# Edits to a minibinder against Mu-like prophage protein gp36

A lone tryptophan lay near the C-terminus of the target, Mu-like prophage protein gp36 from Gammaproteobacteria. It bordered a site of helices and loops where phenylalanines and aliphatic side chains mingled with charged ones.

Target sequence: MTYCTPQELIAHANRARLIGQLAGSDYAPLPAADDVQQYFTQGIVAPGYEQALSDLKARVEQAISLAAGDIDGYLTLLPDMRFPVETLKTACMDMALYRLFDVLDDKSVVKQLNDARHAFFNRLITGAAAKRQEAAYGSAQTDGPAAYWTDDRLQGY

Starting binder, 79 residues: SKREKAMEKLKKMLRKAGLSEEQINEVVDLLETFDDVDDAMLDIAEDPLFNDKQKKIAIVALAAFAFLLSLAEEEEEEQ

A model of the two together, with the target as the first chain:
């Protein structure tokens, strides 16, 4: 399952002012950020950029598919938790965006957002396991989604 | 309100993680400035008030805040 569209991912990148940082190749450079945006939102192909935009679309689709696969993997470990569509969509957008860049240091905004989304799911998985342990030892509580997110678990990553 | 409850949980998480009141107030101010929590997350990522570890903590806490708000909105729509 995919949780966002190429149009949504590019709009998300535009809000973060990241479209201009996307790389083309030496022989198929990308056009200006506005032209990239228009391609994904309106289908307008800037003259001379047909191959670069086609290649970018393929990269975007692959990035979304791979990010969705990671999310699907996390959800198999959280079978009793319901996720709002918007939560999964925004996580997918941040994780897919990371896959579009050759940005590799810890201070990159793209990397920080990707790592935070992975940490979000991992802390929920850890919290769900802890709640099952508490229930097994007689700590009877309502297990609403907010109960899985405890302050203690921010320090554990 | 559910937003107020989520905000109180956010502040508690940040205090327990050791963020200063100045840093917590900055996170709250960003949530009042931006309609979209994602924009607050982007702003924190480049905010010199936070060191790299604190940025990660704040961004994850904001993701949890947005998650709680989205759950509350879905429950109201089911009414």
């Amino acid at each position: 399952m995919t949780y966002c569209t190429p149009q949504e991912l590019i709009a998300h990148a535009n809000r973060a002012r990241l479209i201009g940082q996307l790389a083309g190749s030496d022989y198929a450079p990308l056009p200006a950020a506005d032209d990239v945006q228009q391609y994904f939102t309106q289908g307008i192909v800037a003259p001379g950029y047909e191959q670069a935009l086609s290649d970018l679309k393929a990269r975007v689709e692959q990035a979304i598919s791979l990010a969705a696969g990671d999310i699907d993997g996390y959800l198999t470990l959280l079978p009793d938790m319901r996720f709002p569509v918007e939560t999964l969509k925004t996580a997918c957008m941040d994780m897919a965006l990371y896959r579009l860049f050759d940005v590799l240091d810890d201070k990159s905004v793209v990397k920080q957002l990707n790592d935070a989304r992975h940490a979000f799911f991992n802390r929920l998985i850890t919290g769900a396991a802890a709640k099952r342990q508490e229930a097994a030892y007689g700590s009877a509580q309502t297990d609403g989604p907010a109960a899985y997110w405890t302050d203690d678990r921010l320090q554990g990553y | 309100s559910k937003r107020e409850k989520a905000m109180e949980k956010l502040k508690k998480m940040l205090r327990k993680a050791g963020l200063s009141e100045e840093q917590i107030n900055e996170v709250v101010d960003l949530l009042e400035t931006f309609d979209d929590v994602d924009d607050a997350m982007l702003d924190i990522a480049e905010d010199p008030l936070f060191n790299d570890k604190q940025k990660k903590i704040a961004i994850v806490a904001l993701a949890a805040f947005a998650f709680l708000l989205s759950l509350a909105e879905e429950e109201e729509e089911e009414q």

All structures and binding effects described here were computed, and none was measured.

The binder's helix 1 initially lay near the target's Trp149 and Asp151, helix 3 covered the target's Val109 and Leu113, and helix 4 ran past the target's Ala116 toward Pro84. Each variant was built on and compared with the template, the best design so far. Edits always refer to the binder.

## p.Glu46Leu

Glu46, in binder helix 3, rested against the target's Val109. Replacing it with leucine was predicted to be strongly deleterious. No reliable pose emerged. Leucine might seem a natural partner for valine, so the old contact did not explain the loss.

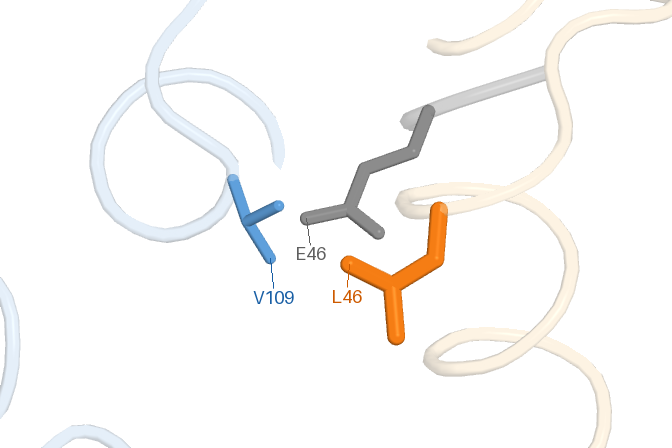
The p.Glu46Leu edit beside target Val109, with the old side chain gray, the new one orange and target residues blue. Throughout, dashed lines are the polar contacts of just the one model drawn; the text counts only contacts that most of the models share.

## p.Lys55Glu

This edit reversed the charge of Lys55, a helix 4 residue that only grazed the target's Gln112. The prediction was sharply deleterious, with no dependable placement of the binder. So faint a contact offered little explanation, though extra negative charge may have been unwelcome on an already acidic binder.

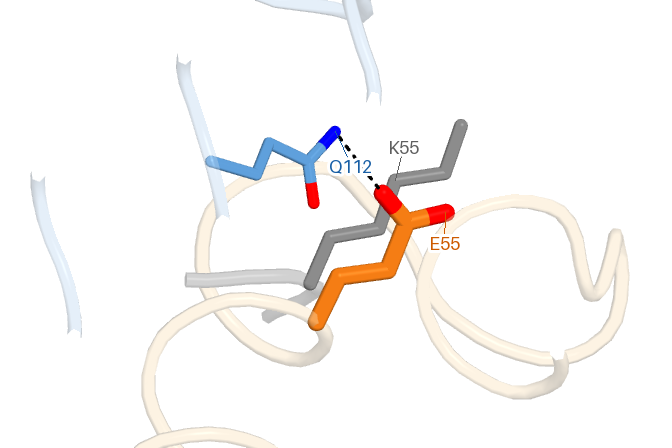
The p.Lys55Glu edit and target Gln112.

## p.Lys16Asn + p.Glu74Lys

Lys16, in helix 1, lay against the target's Asp151 and formed a salt bridge with its Asp152. Glu74, in helix 4, touched the target's Pro84 and hydrogen-bonded to its Val85 backbone. Together, the edits were predicted to be highly deleterious.

Asn16 made no lasting contact, and Lys74 merely brushed Pro84. The binder's Lys56 and Ile59 gained contacts, but helix 1 lost others, and the backbone hydrogen bond from binder Ala45 to target Gln112 disappeared. Either broken polar interaction at the edited positions could have contributed.

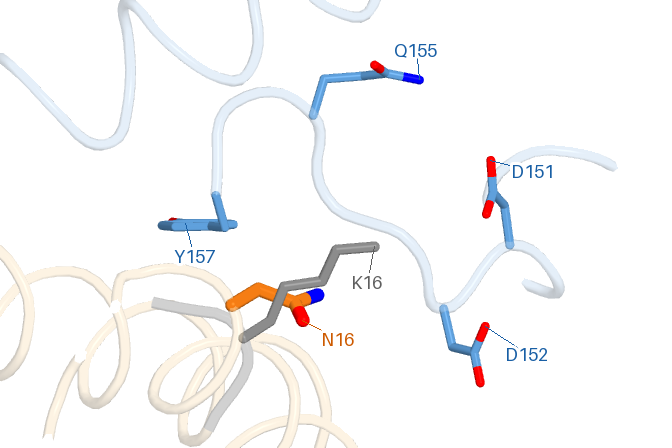
The p.Lys16Asn edit with target Asp151, Asp152, Gln155 and Tyr157.

## p.Lys12Arg + p.Glu74Asp

Both edits preserved charge. Lys12, in helix 1, leaned on the target's Asp151, while Glu74 held the target's Pro84 and Val85. This variant was predicted to be strongly deleterious.

Arg12 formed a salt bridge with Asp151, and Asp74 formed one with the target's Arg82. However, the shorter acid gave up the Pro84 and Val85 contacts, and binder Ala45 again lost its hydrogen bond. The new ion pairs apparently could not compensate, although neither edit could be blamed individually.

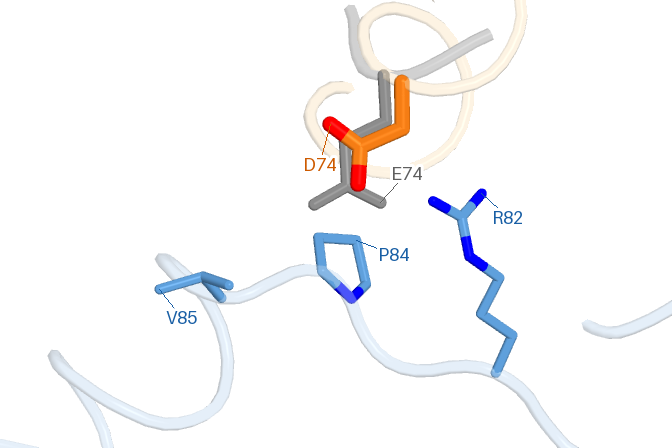
The p.Glu74Asp edit with target Arg82, Pro84 and Val85.

## p.Glu74Ala

Here Glu74 alone was trimmed, removing the side chain that met the target's Pro84 and Val85 backbone. The effect was predicted to be deleterious. Ala74 kept no consistent hold on the target. Together with the lysine and aspartate variants, this suggested that the position needed both glutamate's reach and its carboxylate.

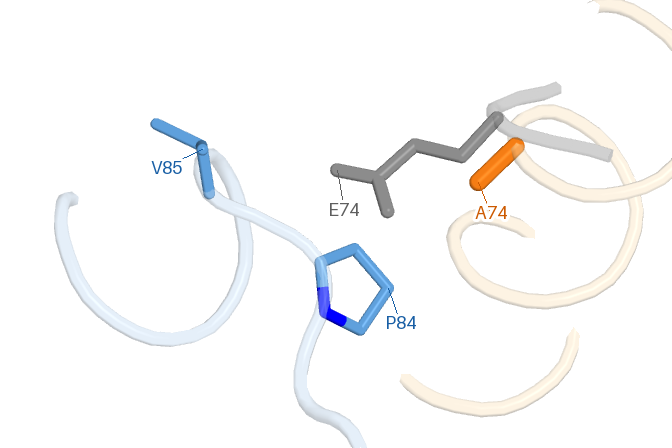
The p.Glu74Ala edit near target Pro84 and Val85.

## p.Met13His + p.Asp38Gln

Met13, in helix 1, nestled against the target's Trp149, Asp151 and Leu154. Asp38, in helix 3, touched the target's Thr90 and paired with its Arg117. The double edit was predicted to be severely deleterious, and the binder's position became uncertain. Histidine is more polar than methionine, and neutral glutamine cannot form a salt bridge, so either change might have been costly.

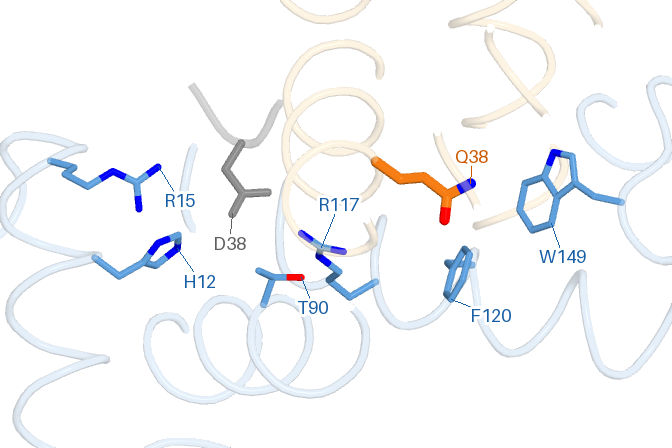
The p.Asp38Gln edit, overlaid on the template's pose, with target residues including Arg15, Thr90 and Arg117.

## p.Met41Trp + p.Leu68Ile

Met41, in helix 3, lay on the target's Leu113, and Leu68, in helix 4, on its Ala146. A strongly deleterious effect was predicted for the pair. No trustworthy complex resulted. Both positions stayed hydrophobic, which pointed to shape: a rigid indole may not have fitted where flexible methionine did, and β-branched isoleucine suits helices less well than leucine.

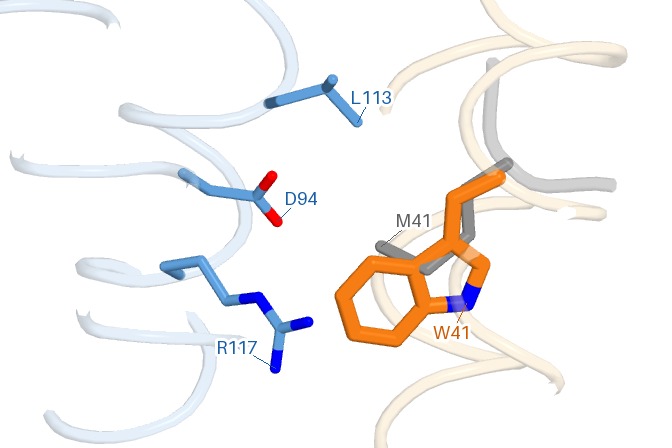
The p.Met41Trp edit with target Asp94, Leu113 and Arg117.

## p.Lys9Arg

Lys9, in helix 1, skimmed the target's Ala146, Trp149 and Asp151. Arginine here was predicted to be neutral. It settled against Ala146 and hydrogen-bonded to that residue's backbone, but such a bond at an exposed edge may do little more than replace one with water. The template kept lysine.

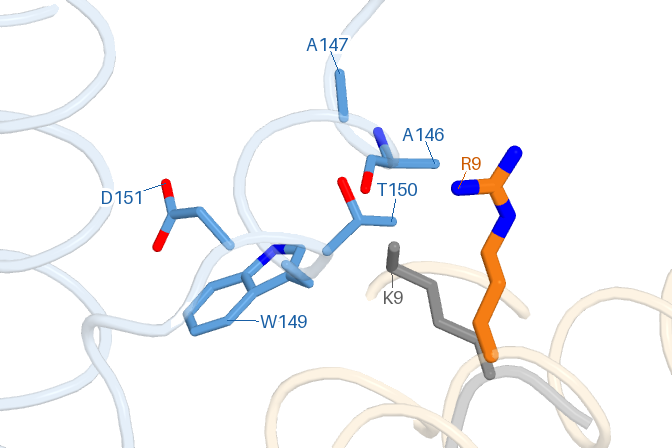
The p.Lys9Arg edit with target Ala146, Ala147, Trp149, Thr150 and Asp151.

## p.Phe67Glu

Phe67, in helix 4, sat among the target's Phe83, Pro84, Thr87, Phe120 and Pro145. Changing it to glutamate was predicted to be highly deleterious. The binder no longer had a convincing pose, probably because the edit removed a broad aromatic surface and put a charge into a mostly nonpolar pocket.

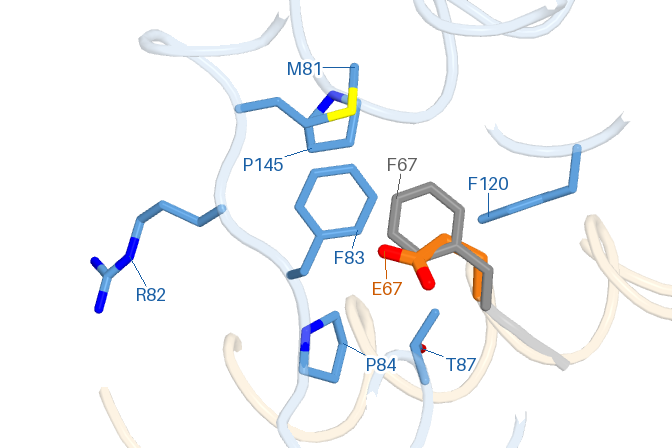
The p.Phe67Glu edit, overlaid on the template's pose, with target residues including Phe83, Pro84, Thr87 and Phe120.

## p.Val60Leu + p.Ala63Glu

In helix 4, Val60 contacted the target's Ala116, Trp149 and Tyr157, while Ala63 lightly touched its Arg117 and Phe120. Enlarging both was predicted to be strongly deleterious. No settled binding mode was found. The longer side chains may have crowded the target helix, or glutamate may have been buried against Phe120 instead of pairing with Arg117.

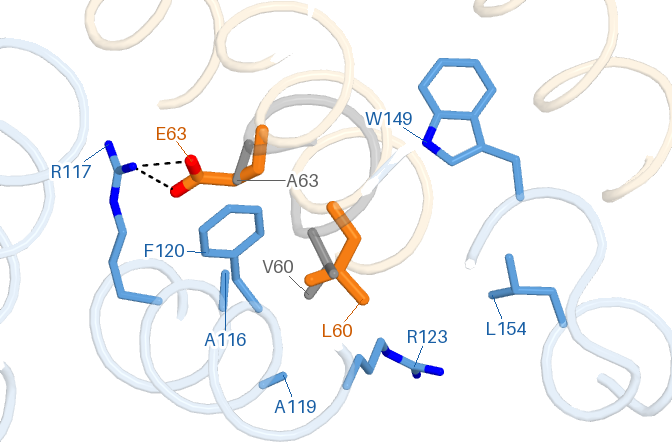
The p.Val60Leu and p.Ala63Glu edits with target residues including Ala116, Arg117, Phe120 and Trp149.

## p.Ala64Phe

Ala64, in helix 4, offered just a methyl group to the target's Trp149. Phenylalanine in its place was predicted to be strongly beneficial, and this variant became the template.

The ring kept the Trp149 contact and also reached the target's Phe120, Arg123 and Leu124. The pose shifted, separating binder Lys12 from target Asp151, binder Met13 from target Leu154, and binder Lys56 from target Tyr157. Filling a hydrophobic hollow, lined by aromatic rings and an arginine's long side chain, apparently outweighed these peripheral losses.

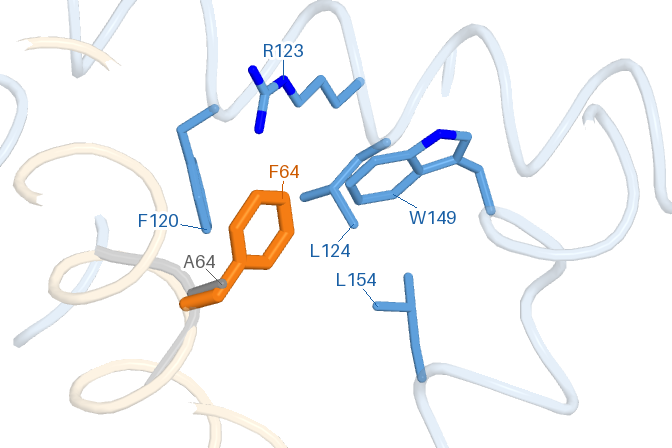
The p.Ala64Phe edit among target Phe120, Arg123, Leu124, Trp149 and Leu154.

## p.Met41Gln + p.Ile59Trp

In the new template, Met41 lay across the target's Leu113 and Arg117, and Ile59, in helix 4, met its Ala116. This combination was predicted to be severely deleterious, leaving the docking unresolved. Glutamine would cover leucine less well, and tryptophan may have been too bulky opposite Ala116. Both replacements of Met41 came with a second edit, so its own importance remained uncertain.

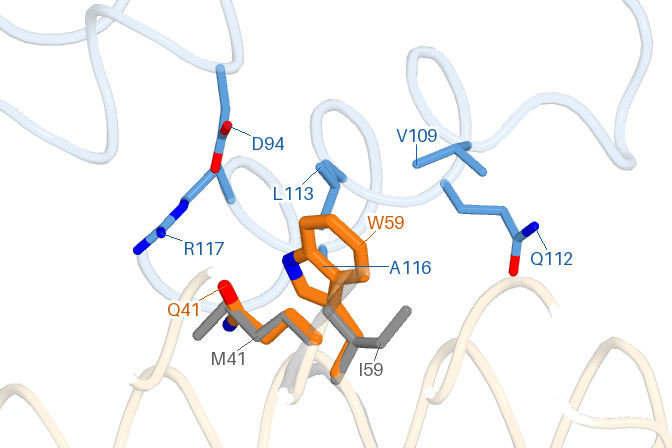
The p.Met41Gln and p.Ile59Trp edits, overlaid on the template's pose, with target residues including Leu113, Ala116 and Arg117.

## p.Lys56His + p.Val60Thr

Lys56, in helix 4, now lacked a stable partner, while Val60 touched the target's Ala116 and Arg123. The pair was predicted to be beneficial and was carried forward into the template.

His56 rested on the target's Asp115 and Thr60 on its Ala119, although binder Ala45 lost its backbone hydrogen bond to target Gln112. Histidine supplied a contact where lysine had none, and threonine, unlike the earlier leucine, kept valine's size while adding polarity. Either could have accounted for the gain.

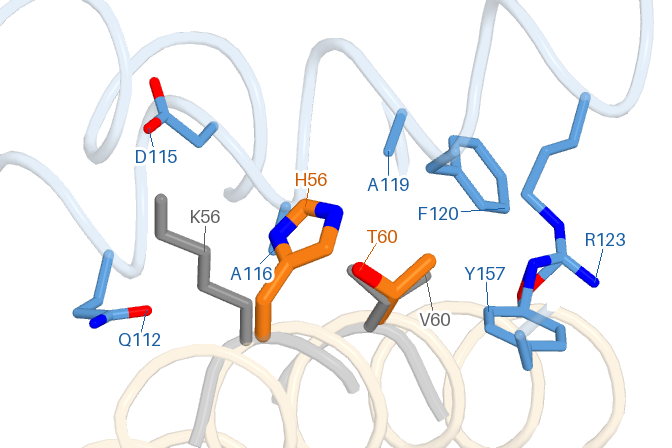
The p.Lys56His and p.Val60Thr edits with target residues including Asp115, Ala116, Ala119 and Arg123.

## p.Ile57Met

Ile57, in helix 4, made no persistent contact with the target. The prediction for methionine was neutral. It only just reached the target's Arg123, probably too lightly to matter, and isoleucine stayed.

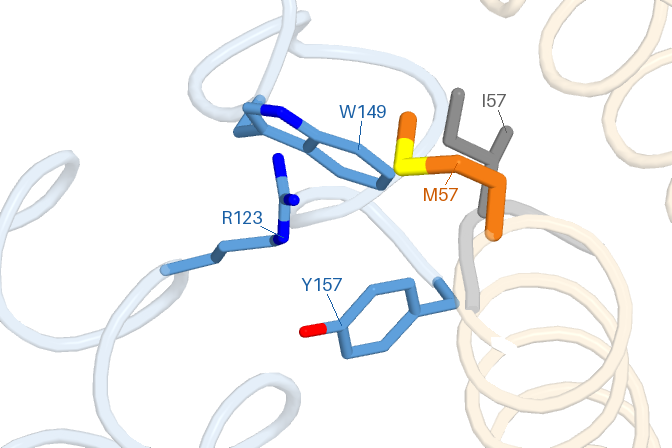
The p.Ile57Met edit near target Arg123, Trp149 and Tyr157.

## p.Leu68Asp + p.Ser70Val

Leu68 now lay against the target's Trp149, and Ser70, also in helix 4, against its Pro84. These edits were predicted to be highly deleterious. No credible pose remained. Aspartate would be a poor partner for an indole face, and valine might have crowded the proline. Like the earlier isoleucine at position 68, both also favor helices only weakly, but their effects could not be separated.

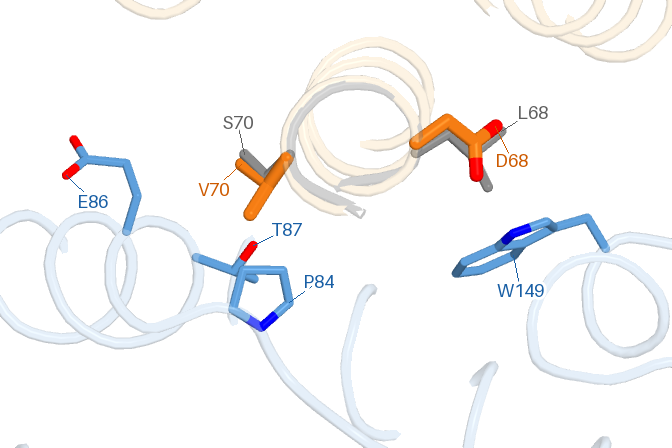
The p.Leu68Asp and p.Ser70Val edits, overlaid on the template's pose, with target Pro84, Glu86, Thr87 and Trp149.

## p.Lys53Thr

Lys53, near the start of helix 4, had no regular partner on the target. Threonine was predicted to be neutral and was not retained. It found no partner either, consistent with a position outside the interface.

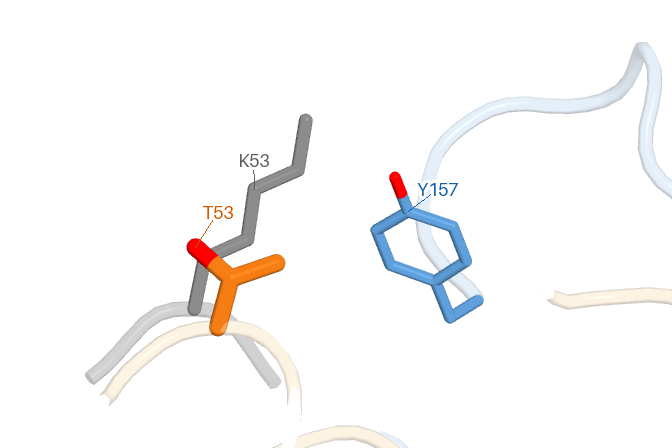
The p.Lys53Thr edit and target Tyr157.

## p.Asp52Ile + p.Leu71Lys

Toward opposite ends of helix 4, Asp52 grazed the target's Gln112 and Leu71 covered its Pro84. The net effect was predicted to be neutral, so the template stood.

Ile52 met the target's Asp106 and Lys107, Lys71 still lay on Pro84, and binder Ala45 regained its hydrogen bond to Gln112. Lysine's aliphatic stem may have stood in for leucine, though opposing effects could also have cancelled.

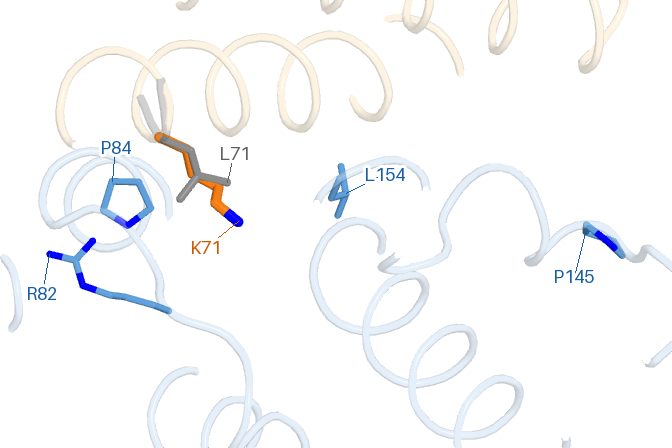
The p.Leu71Lys edit with target Arg82, Pro84, Pro145 and Leu154.

## The best design and the target's preferences

The best design carried p.Lys56His + p.Val60Thr + p.Ala64Phe. It was predicted to be a large improvement on the start, with a confidently modelled interface built from helices 3 and 4.

Final binder: SKREKAMEKLKKMLRKAGLSEEQINEVVDLLETFDDVDDAMLDIAEDPLFNDKQKHIAITALAFFAFLLSLAEEEEEEQ

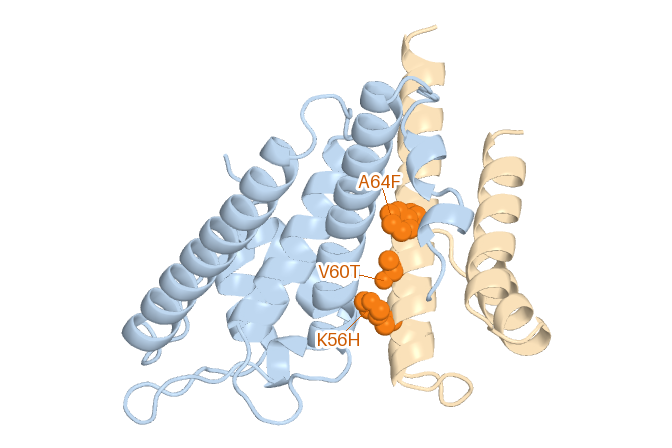
The final complex, with the target pale blue, the binder pale orange and side chains that differ from the start as orange spheres.

Above all, the predictions favored aromatic rings at binder positions 64 and 67, both against the target's Phe120. Phe64 extended toward the target's Arg123, Leu124 and Trp149, and Phe67 toward its Phe83, Pro84 and Thr87. Binder Leu68 added hydrophobic cover on Trp149.

Along the target helix from Asp115 to Phe120, the favored binder residues were modest in size: His56, Ile59, Thr60 and Ala63. Binder Met41 covered the target's Leu113, and binder Leu42 its Ala16. Acids flanked this core, with binder Asp38 pairing with target Arg117, and binder Glu74 and Glu78 with target Arg82. Much of this support came from modelled contacts or paired edits, and was less certain than that for Phe64, Phe67 and Glu74.

The predictions argued against putting an acid at binder position 67, shortening Glu74 or reversing its charge, and replacing Glu46 with leucine or Lys55 with glutamate. More tentatively, they discouraged extra bulk at binder positions 41, 59, 60 and 63, and an acid at 68. Binder positions 9, 53 and 57 tolerated the changes tried, but new contacts at the rim brought little predicted benefit compared with filling the hollow between the target's Phe120 and Trp149.